Fitting a nanobody to a bacterial transposase

How do you grip a protein surface where greasy side chains sit among charged ones? Covering hydrocarbon is usually rewarding, but pulling water off a charge is costly unless a polar partner takes its place. That is the problem on this mostly helical site of a bacterial protein, putative transposase A.

The target sequence: MAKKRIEESKIFQILKEAESGIPIKELSRKYGITEQTFYRWRNKYNGLELSDIKQMKELERENSELKKIVANMALEIQAIKNVLGKKF

The starting nanobody: QVQLVESGGGLVQAEGSLRLSCLVSGDAFAVSLLGWYRQAPGKQREFVARILAFGTTGYADSVRGRFTISKDNSKKTLYLQMGSLQPEDTAVYYCRLLRDDSYWGQGTQVTVSS

A model of the two together, with the target as the first chain:
Amino acid sequence: MAKKRIEESKIFQILKEAESGIPIKELSRKYGITEQTFYRWRNKYNGLELSDIKQMKELERENSELKKIVANMALEIQAIKNVLGKKF
Amino acid sequence: QVQLVESGGGLVQAEGSLRLSCLVSGDAFAVSLLGWYRQAPGKQREFVARILAFGTTGYADSVRGRFTISKDNSKKTLYLQMGSLQPEDTAVYYCRLLRDDSYWGQGTQVTVSS
């Protein structure tokens, strides 16, 4: 059974169609979503733009990548310290 | 786990000022989308202001020019400076941190009397 995730760009498109006056029932049928799902999206994205969400996600991705780099550097430093602690 | 605690609400005269604070626990504060929302009795929760990680702000039209959103990453605290308050600003104010899901505070009551 496939699980389908809807990208924020599509969600914002649907929300904009509702703002233009298309009935929520019609959007529900058109996009195959429940009205409850639509209201959840509207509440979640109230006051936000798609660009806000994209910037947030890019920063989270960059932060995660930087944390990985720092962790790897810490491991290398510890390995060097272990070698240097051996008797010469 | 993220927790948000609002403070600074209270009773104030029309044309007065208040500053709301929201203390955020957790390590996501600096990179997260943060915002203030409000809910008056019998109305839906509405957007007030948001601030992005690098300081870009956005405001609802009803508060633009009167309210200022800001944050202090070192204190993990979000602020809302409210000026020129009017009775229609009376509401429970909520802070929000958005990542994958939204995290909300418990709310702080702001009441503006004439």
């Amino acid at each position: 059974m496939a699980k389908k995730r809807i990208e924020e760009s599509k969600i914002f498109q649907i929300l904009k169609e509702a703002e233009s006056g298309i009935p929520i029932k019609e959007l529900s049928r058109k996009y195959g979503i429940t009205e409850q799902t639509f209201y959840r999206w509207r509440n979640k994205y109230n006051g936000l733009e798609l660009s806000d969400i994209k910037q947030m996600k890019e920063l989270e991705r960059e932060n995660s990548e930087l944390k990985k780099i720092v962790a790897n550097m810490a491991l290398e430093i510890q390995a060097i310290k272990n070698v240097l602690g051996k008797k010469f | 786990q993220v927790q948000l605690v609002e403070s600074g609400g209270g009773l104030v005269q029309a044309e007065g000022s208040l500053r709301l604070s929201c203390l955020v626990s957790g390590d996501a504060f600096a990179v997260s989308l943060l915002g203030w929302y409000r809910q008056a009795p019998g109305k839906q929760r509405e957007f007030v202001a948001r601030i992005l990680a690098f300081g870009t702000t956005g405001y609802a039209d009803s508060v633009r020019g009167r309210f200022t959103i800001s944050k202090d990453n070192s204190k993990k605290t979000l602020y809302l400076q409210m000026g020129s308050l009017q009775p229609e600003d009376t509401a429970v104010y909520y802070c929000r941190l958005l990542r994958d899901d939204s995290y909300w505070g418990q709310g702080t009551q702001v009441t503006v009397s004439s």

Residues are numbered sequentially along each chain, not by an antibody scheme. All structures and binding effects here are computed, not measured, and may be mistaken. Every swap is in the binder and is made on the running best.

The target site runs from Asn43 to Lys67, with a short loop at Asn46 to Glu49. The binder starts with Leu33 and Leu98 against target Met56, Arg50 and Arg99 paired with target Asp52 and Glu60, and Tyr37, Arg96 and Asp100 hydrogen-bonded to the target backbone.

1. Q: Do Leu33Ile and Leu98Phe weaken or strengthen binding? A: They are predicted to strengthen it. In CDR1, Ile33 keeps leucine's contacts with target Leu48, Asp52 and Met56 and adds Ile53. In CDR3, Leu98 met only target Met56, whereas Phe98 also reaches Lys44, Leu48 and Ile53. Fuller coverage of this greasy patch probably helps, though the swaps share the credit. Both enter the running best.

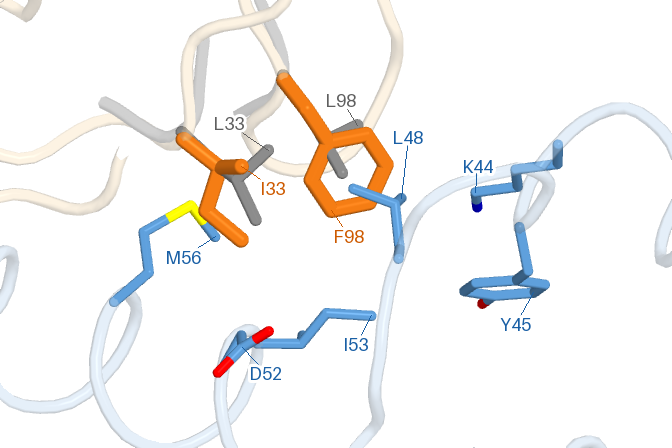
Leu33Ile and Leu98Phe beside target Leu48, Ile53 and Met56, with old side chains gray, new ones orange and target residues blue. Each close-up shows one of several predicted models, with close polar atoms joined by dashes; some don't hold up in repeat predictions, and the text doesn't count them.

2. Q: Would you expect Val31Tyr and Arg99Ser to help the binder engage? A: No, predicted engagement seems unaffected. In CDR1, Tyr31 keeps valine's contacts with target Glu60 and Asn63 but loses Leu59. In CDR3, Ser99 gives up the salt bridge to target Glu60, which may therefore be dispensable. Neither swap is kept.

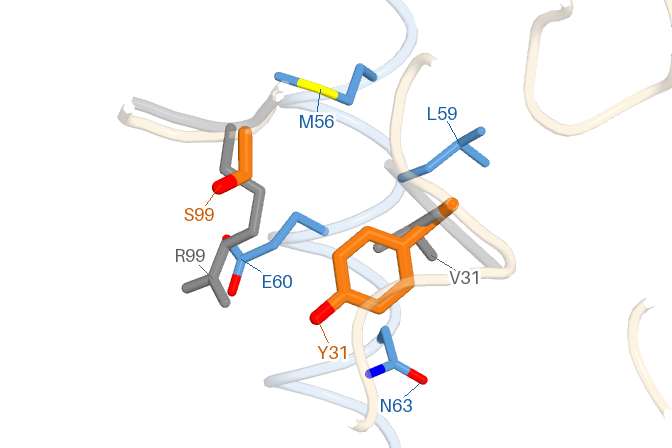
Val31Tyr and Arg99Ser near target Leu59, Glu60 and Asn63.

3. Q: Is the Ile33Ala, Asp101Glu variant an improvement or a regression? A: A large predicted regression, with no reliable bound structure. Asp101 only brushed target Lys44, while Ile33 lay against four target residues. Shrinking it to a methyl group is the likelier cause.

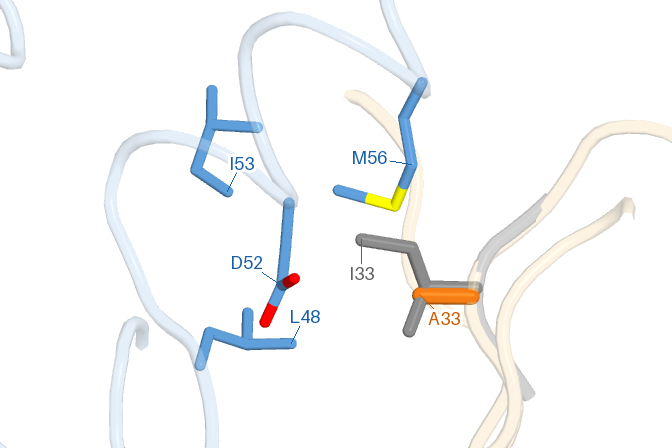
Ile33Ala with target Leu48, Asp52, Ile53 and Met56.

4. Q: Could you say whether Ile33Leu, Arg50Gln and Arg96Ser are favourable? A: No, strongly unfavourable in the prediction, and the binder's placement becomes uncertain. Leu33 served in the starting design, so suspicion falls on the lost arginines. In CDR2, neutral glutamine cannot replace Arg50's salt bridge to target Asp52. In CDR3, serine is probably too short for Arg96's bonds to the backbone of target Lys44 and Asn46.

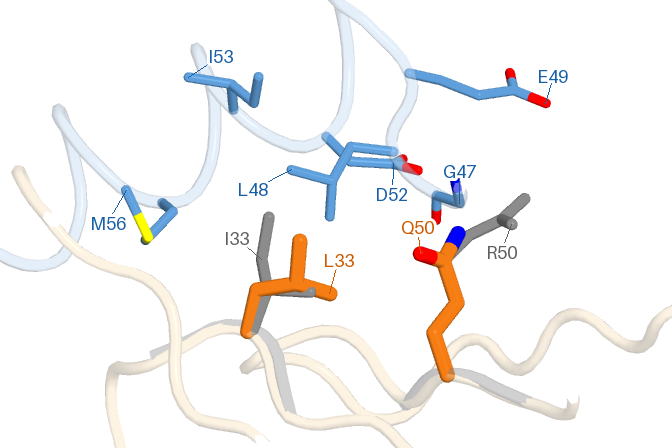
Ile33Leu and Arg50Gln, laid onto the earlier design's pose, near target Leu48 and Asp52.

5. Q: Are Ala53Val and Arg96Trp expected to increase affinity? A: No, a large decrease is expected, and no convincing complex emerges. Ala53 in CDR2 only grazed target Leu59. Tryptophan's rigid ring seems a poor substitute for Arg96's flexible reach and multiple hydrogen-bond donors, though valine may also contribute.

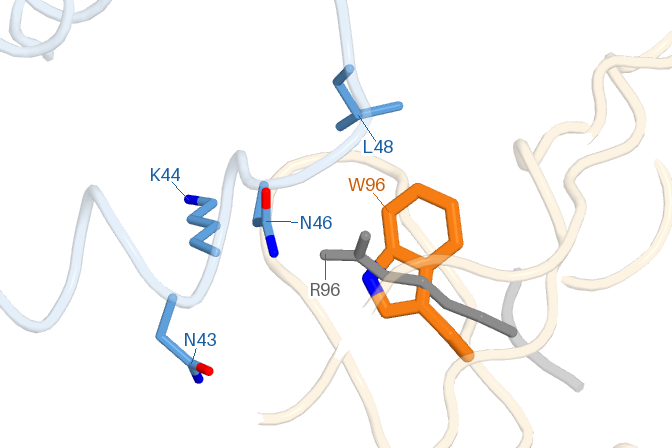
Arg96Trp near target Lys44 and Asn46.

6. Q: Do Phe54Thr and Gly58Lys, both in CDR2, weaken or strengthen binding? A: They strengthen predicted binding. Lys58 forms a salt bridge with target Glu49, where glycine made no lasting contact. That plausibly outweighs Thr54 leaving target Leu59 to skim Gln55, and Arg50 losing a backbone bond to target Gly47. Both swaps join the running best.

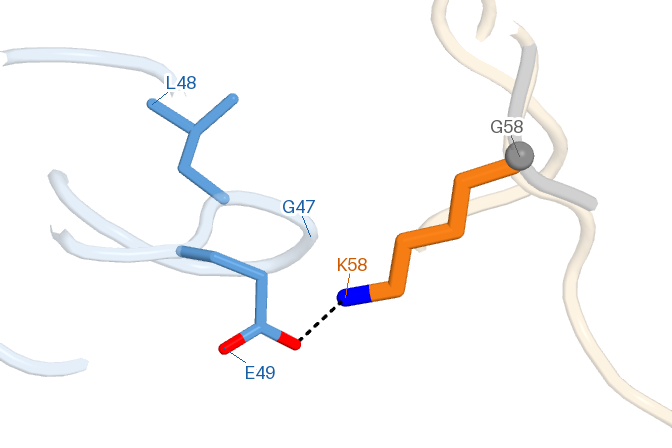
Gly58Lys beside target Gly47, Leu48 and Glu49.

7. Q: Would you expect Val31Tyr and Arg99Ser to help on this background? A: No, modelled engagement looks unchanged. Val31 here meets only target Glu60, and tyrosine adds Leu59 and Asn63. Binder Asp27 also pairs with target Lys67. These gains may just offset losing Arg99's salt bridge, and the running best stands.

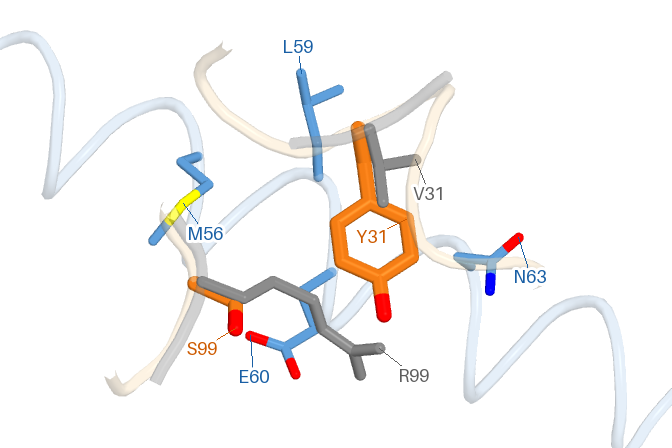
Val31Tyr and Arg99Ser with target Met56, Leu59, Glu60 and Asn63.

8. Q: Is the Leu52Asn, Arg96Thr variant an improvement or a regression? A: A severe regression in predicted binding. In CDR2, Asn52 keeps leucine's packing against target Asp52 and adds hydrogen bonds to it and Gln55. Thr96, however, loses steady contact with the target. The new bonds apparently cannot make up for Arg96's hold on the backbone.

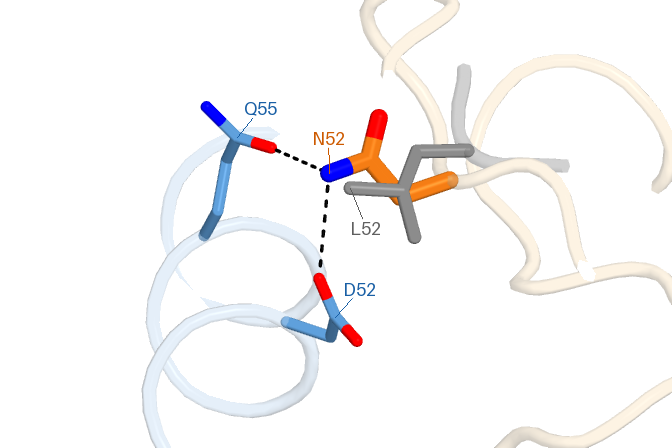
Leu52Asn beside target Asp52 and Gln55.

9. Q: Are Val31Tyr, Arg99Ser and Ser102Asp favourable together? A: The prediction is neutral. Tyr31 again spreads over target Leu59, Glu60 and Asn63 as the Arg99 salt bridge goes. Asp102 in CDR3 comes near target Lys44 without pairing, and Arg96 loses its bond to target Asn46. Nothing is carried forward.

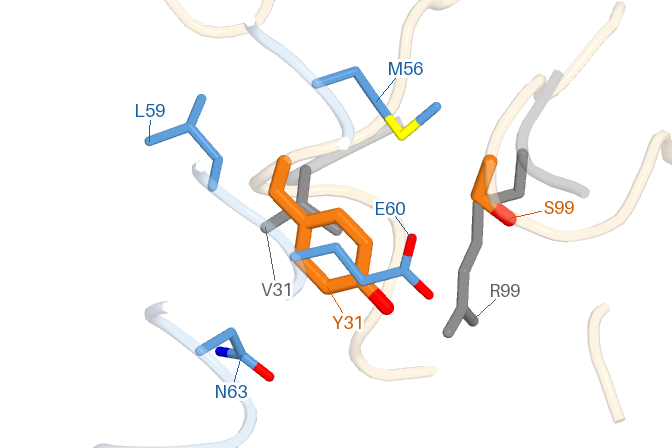
Val31Tyr and Arg99Ser near target Leu59, Glu60 and Asn63.

10. Q: Are Ala53Glu and Phe98Tyr expected to increase affinity? A: No, a decrease is expected. Glu53 settles against target Leu59, an awkward neighbour for a charge. Tyr98 loses the contact with target Tyr45 that Phe98 makes in the running best, and Ile33 slips off target Ile53. Either polar addition could be disturbing the hydrophobic packing.

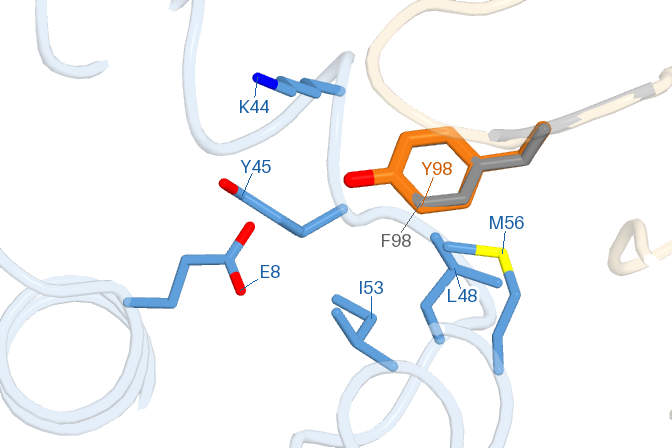
Phe98Tyr among target Lys44, Tyr45, Leu48, Ile53 and Met56.

11. Q: Do Leu52Tyr and Thr54Ile weaken or strengthen binding? A: They sharply weaken predicted binding, leaving no dependable model of the complex. Leu52 rested against target Asp52, while Thr54 hardly met Gln55. Position 54 has already held a bulky phenylalanine, so crowding by Tyr52 is a reasonable guess.

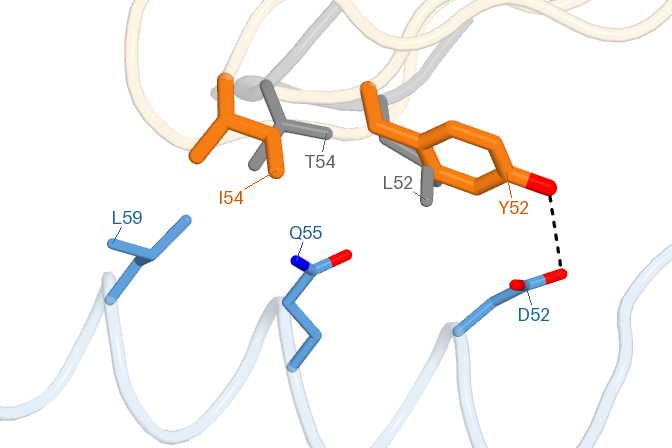
Leu52Tyr and Thr54Ile near target Asp52, Gln55 and Leu59.

12. Q: Would you expect Val31Ala and Arg50Lys to help the binder engage? A: No, predicted engagement stays about level. Ala31 loses touch with target Glu60, but Lys50 preserves the salt bridge to target Asp52 and bonds to the Gly47 backbone. Positive charge seems to matter more here than arginine's shape. The running best is unchanged.

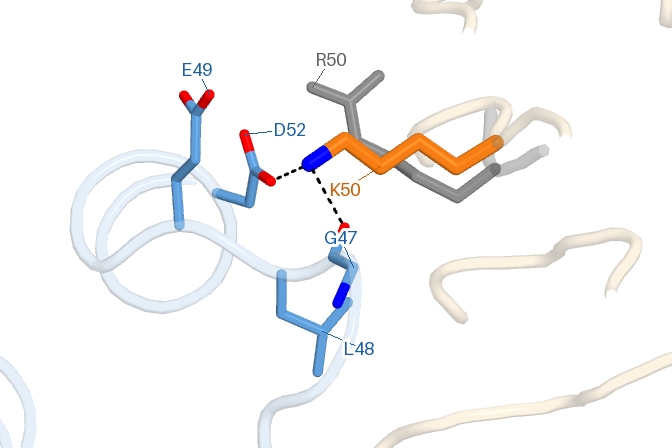
Arg50Lys beside target Gly47 and Asp52.

13. Q: Is the Val31Tyr, Thr56Ser, Arg99Ser variant an improvement or a regression? A: Neither, it is predicted to perform on par and is not adopted. Position 56 in CDR2 stays clear of the target with either side chain. The rest repeats trial 7: broader packing by Tyr31, with a salt bridge gained at target Lys67 and lost at Glu60.

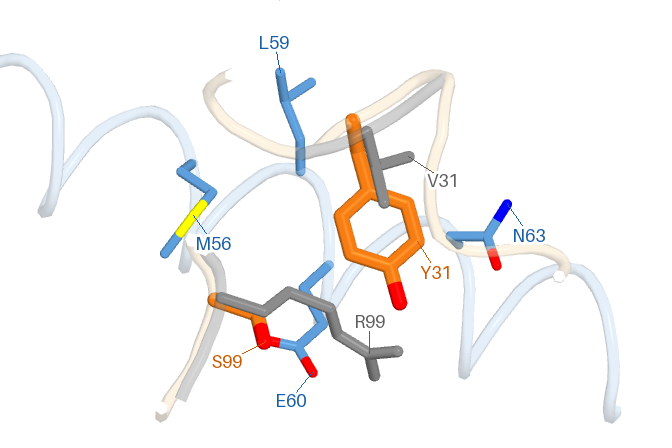
Val31Tyr and Arg99Ser facing target Met56, Leu59, Glu60 and Asn63.

14. Q: Could you say whether Ile33Met, Arg50Leu and Arg99Lys are favourable? A: No, they are predicted to be very unfavourable. Met33 keeps all of isoleucine's partners, and Lys99 loses a salt bridge that earlier variants could spare. That points to Leu50, which leans on target Leu48 and abandons Asp52. Binder Lys58 picks up that acid, apparently without rescuing the design.

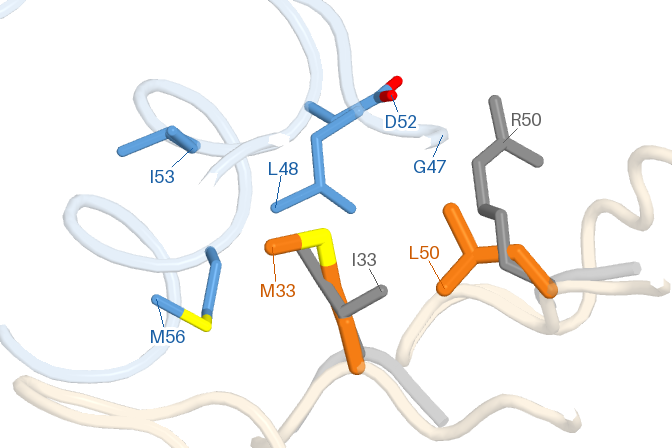
Ile33Met and Arg50Leu near target Leu48, Asp52 and Met56.

15. Q: Are Ile33Tyr and Ala53Phe expected to increase affinity? A: No, a steep decrease is expected. Tyr33 hydrogen-bonds to the backbone of target Gly47 but loses Asp52 and Ile53. Phe53 presses on target Gln55 and Leu59, where alanine had little contact. Despite the new contacts, these rings may be too bulky for a close fit.

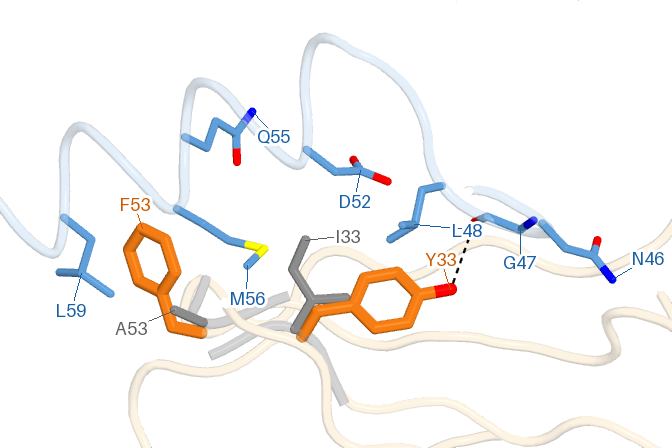
Ile33Tyr and Ala53Phe with target Gly47, Leu48, Gln55, Met56 and Leu59.

16. Q: Do Lys58Tyr and Arg99Leu weaken or strengthen binding? A: They greatly weaken it in the prediction, and the binder finds no clear seat. The salt bridges to target Glu49 and Glu60 are removed together. Earlier designs managed without one or the other, so the double loss or the new hydrophobic bulk may be responsible.

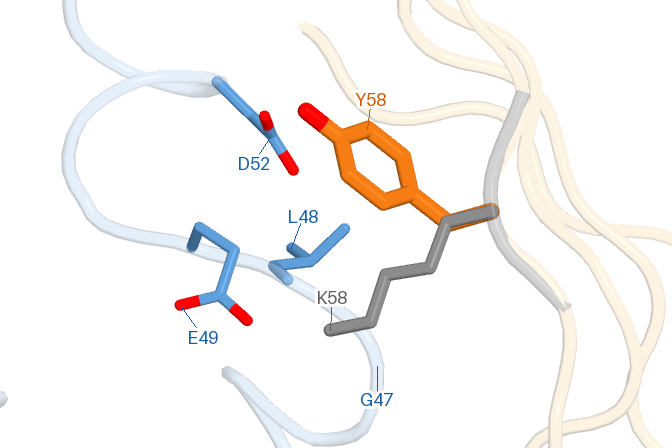
Lys58Tyr, laid onto the earlier design's pose, near target Glu49.

17. Q: Would you expect Thr54Phe and Phe98Lys to help the binder engage? A: No, they should hinder predicted engagement. Phe54 regains target Leu59, but Lys98 keeps only target Leu48 of the ring's five partners. A thin, charged chain probably suits this greasy patch poorly, although trial 6 leaves open that Phe54 also costs something.

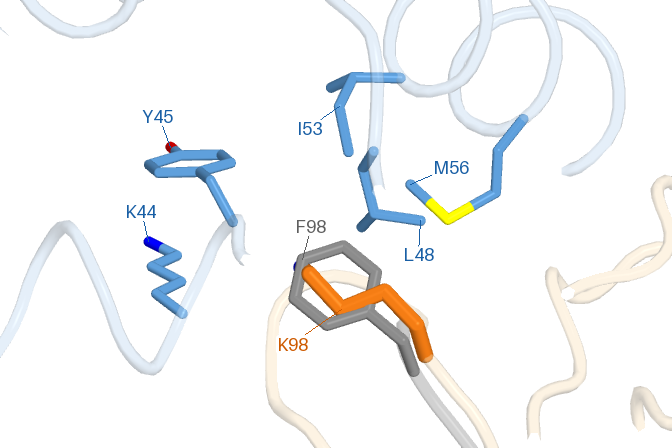
Phe98Lys among target Lys44, Tyr45, Leu48, Ile53 and Met56.

18. Q: Is the Val31Tyr, Ser32Ala, Ala53Gly variant an improvement or a regression? A: A predicted improvement, and all three swaps are kept. Tyr31 covers target Leu59, Glu60 and Asn63 and now hydrogen-bonds to Glu60, while Arg99 loses its salt bridge. Ala32 and Gly53 only graze target Met56 and Leu59, like their predecessors. Smaller side chains may let the loops settle, but earlier Tyr31 variants merely tied, and no single swap can claim the gain.

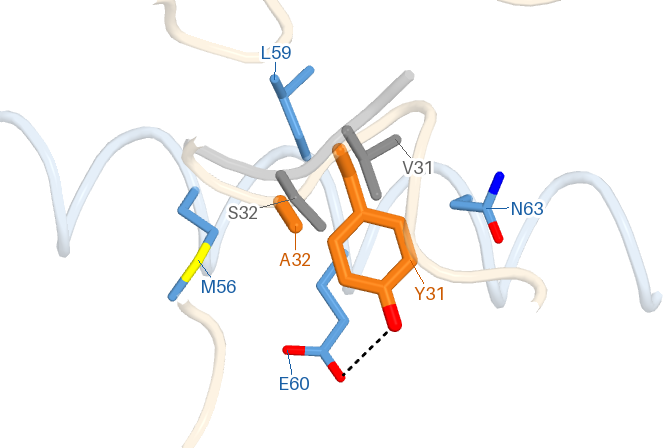
Val31Tyr and Ser32Ala near target Met56, Leu59, Glu60 and Asn63.

The best design overall combines the swaps of trials 1, 6 and 18. Its interface is confidently modelled, and it is predicted to bind far better than the start.

The final sequence: QVQLVESGGGLVQAEGSLRLSCLVSGDAFAYAILGWYRQAPGKQREFVARILGTGTTKYADSVRGRFTISKDNSKKTLYLQMGSLQPEDTAVYYCRLFRDDSYWGQGTQVTVSS

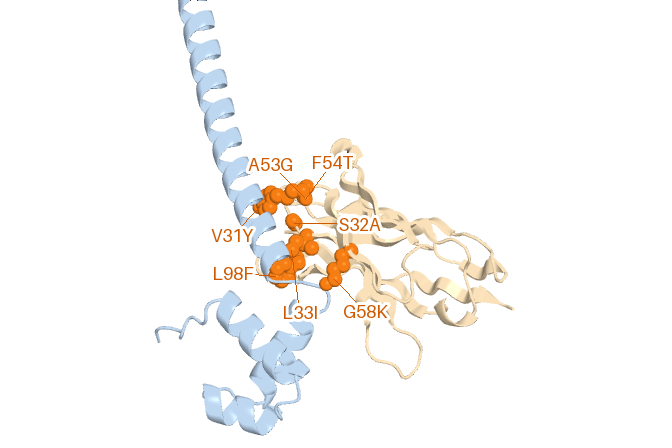
The whole final complex, target pale blue and binder pale orange, with side chains that differ from the start as orange spheres.

What does this target want? The predictions favor a hydrophobic centre, with binder Ile33 and Phe98 covering target Leu48, Ile53 and Met56. Around it they favor positive charges: arginine or lysine at binder position 50 for target Asp52, and Lys58 for target Glu49. Binder Arg96 holds the target backbone at Lys44 and Asn46, alongside Asp100 and framework Tyr37. At the edge, binder Tyr31 suits target Leu59, Glu60 and Asn63 when accompanied by small residues at 32 and 53, while Arg99's salt bridge looks optional.

The predictions argue against replacing binder Arg96, removing the charge at 50, putting alanine or tyrosine at 33, making 98 more polar, or adding bulk at 52 or 53. Each warning rests on swaps tested in combination, so treat them as inferences.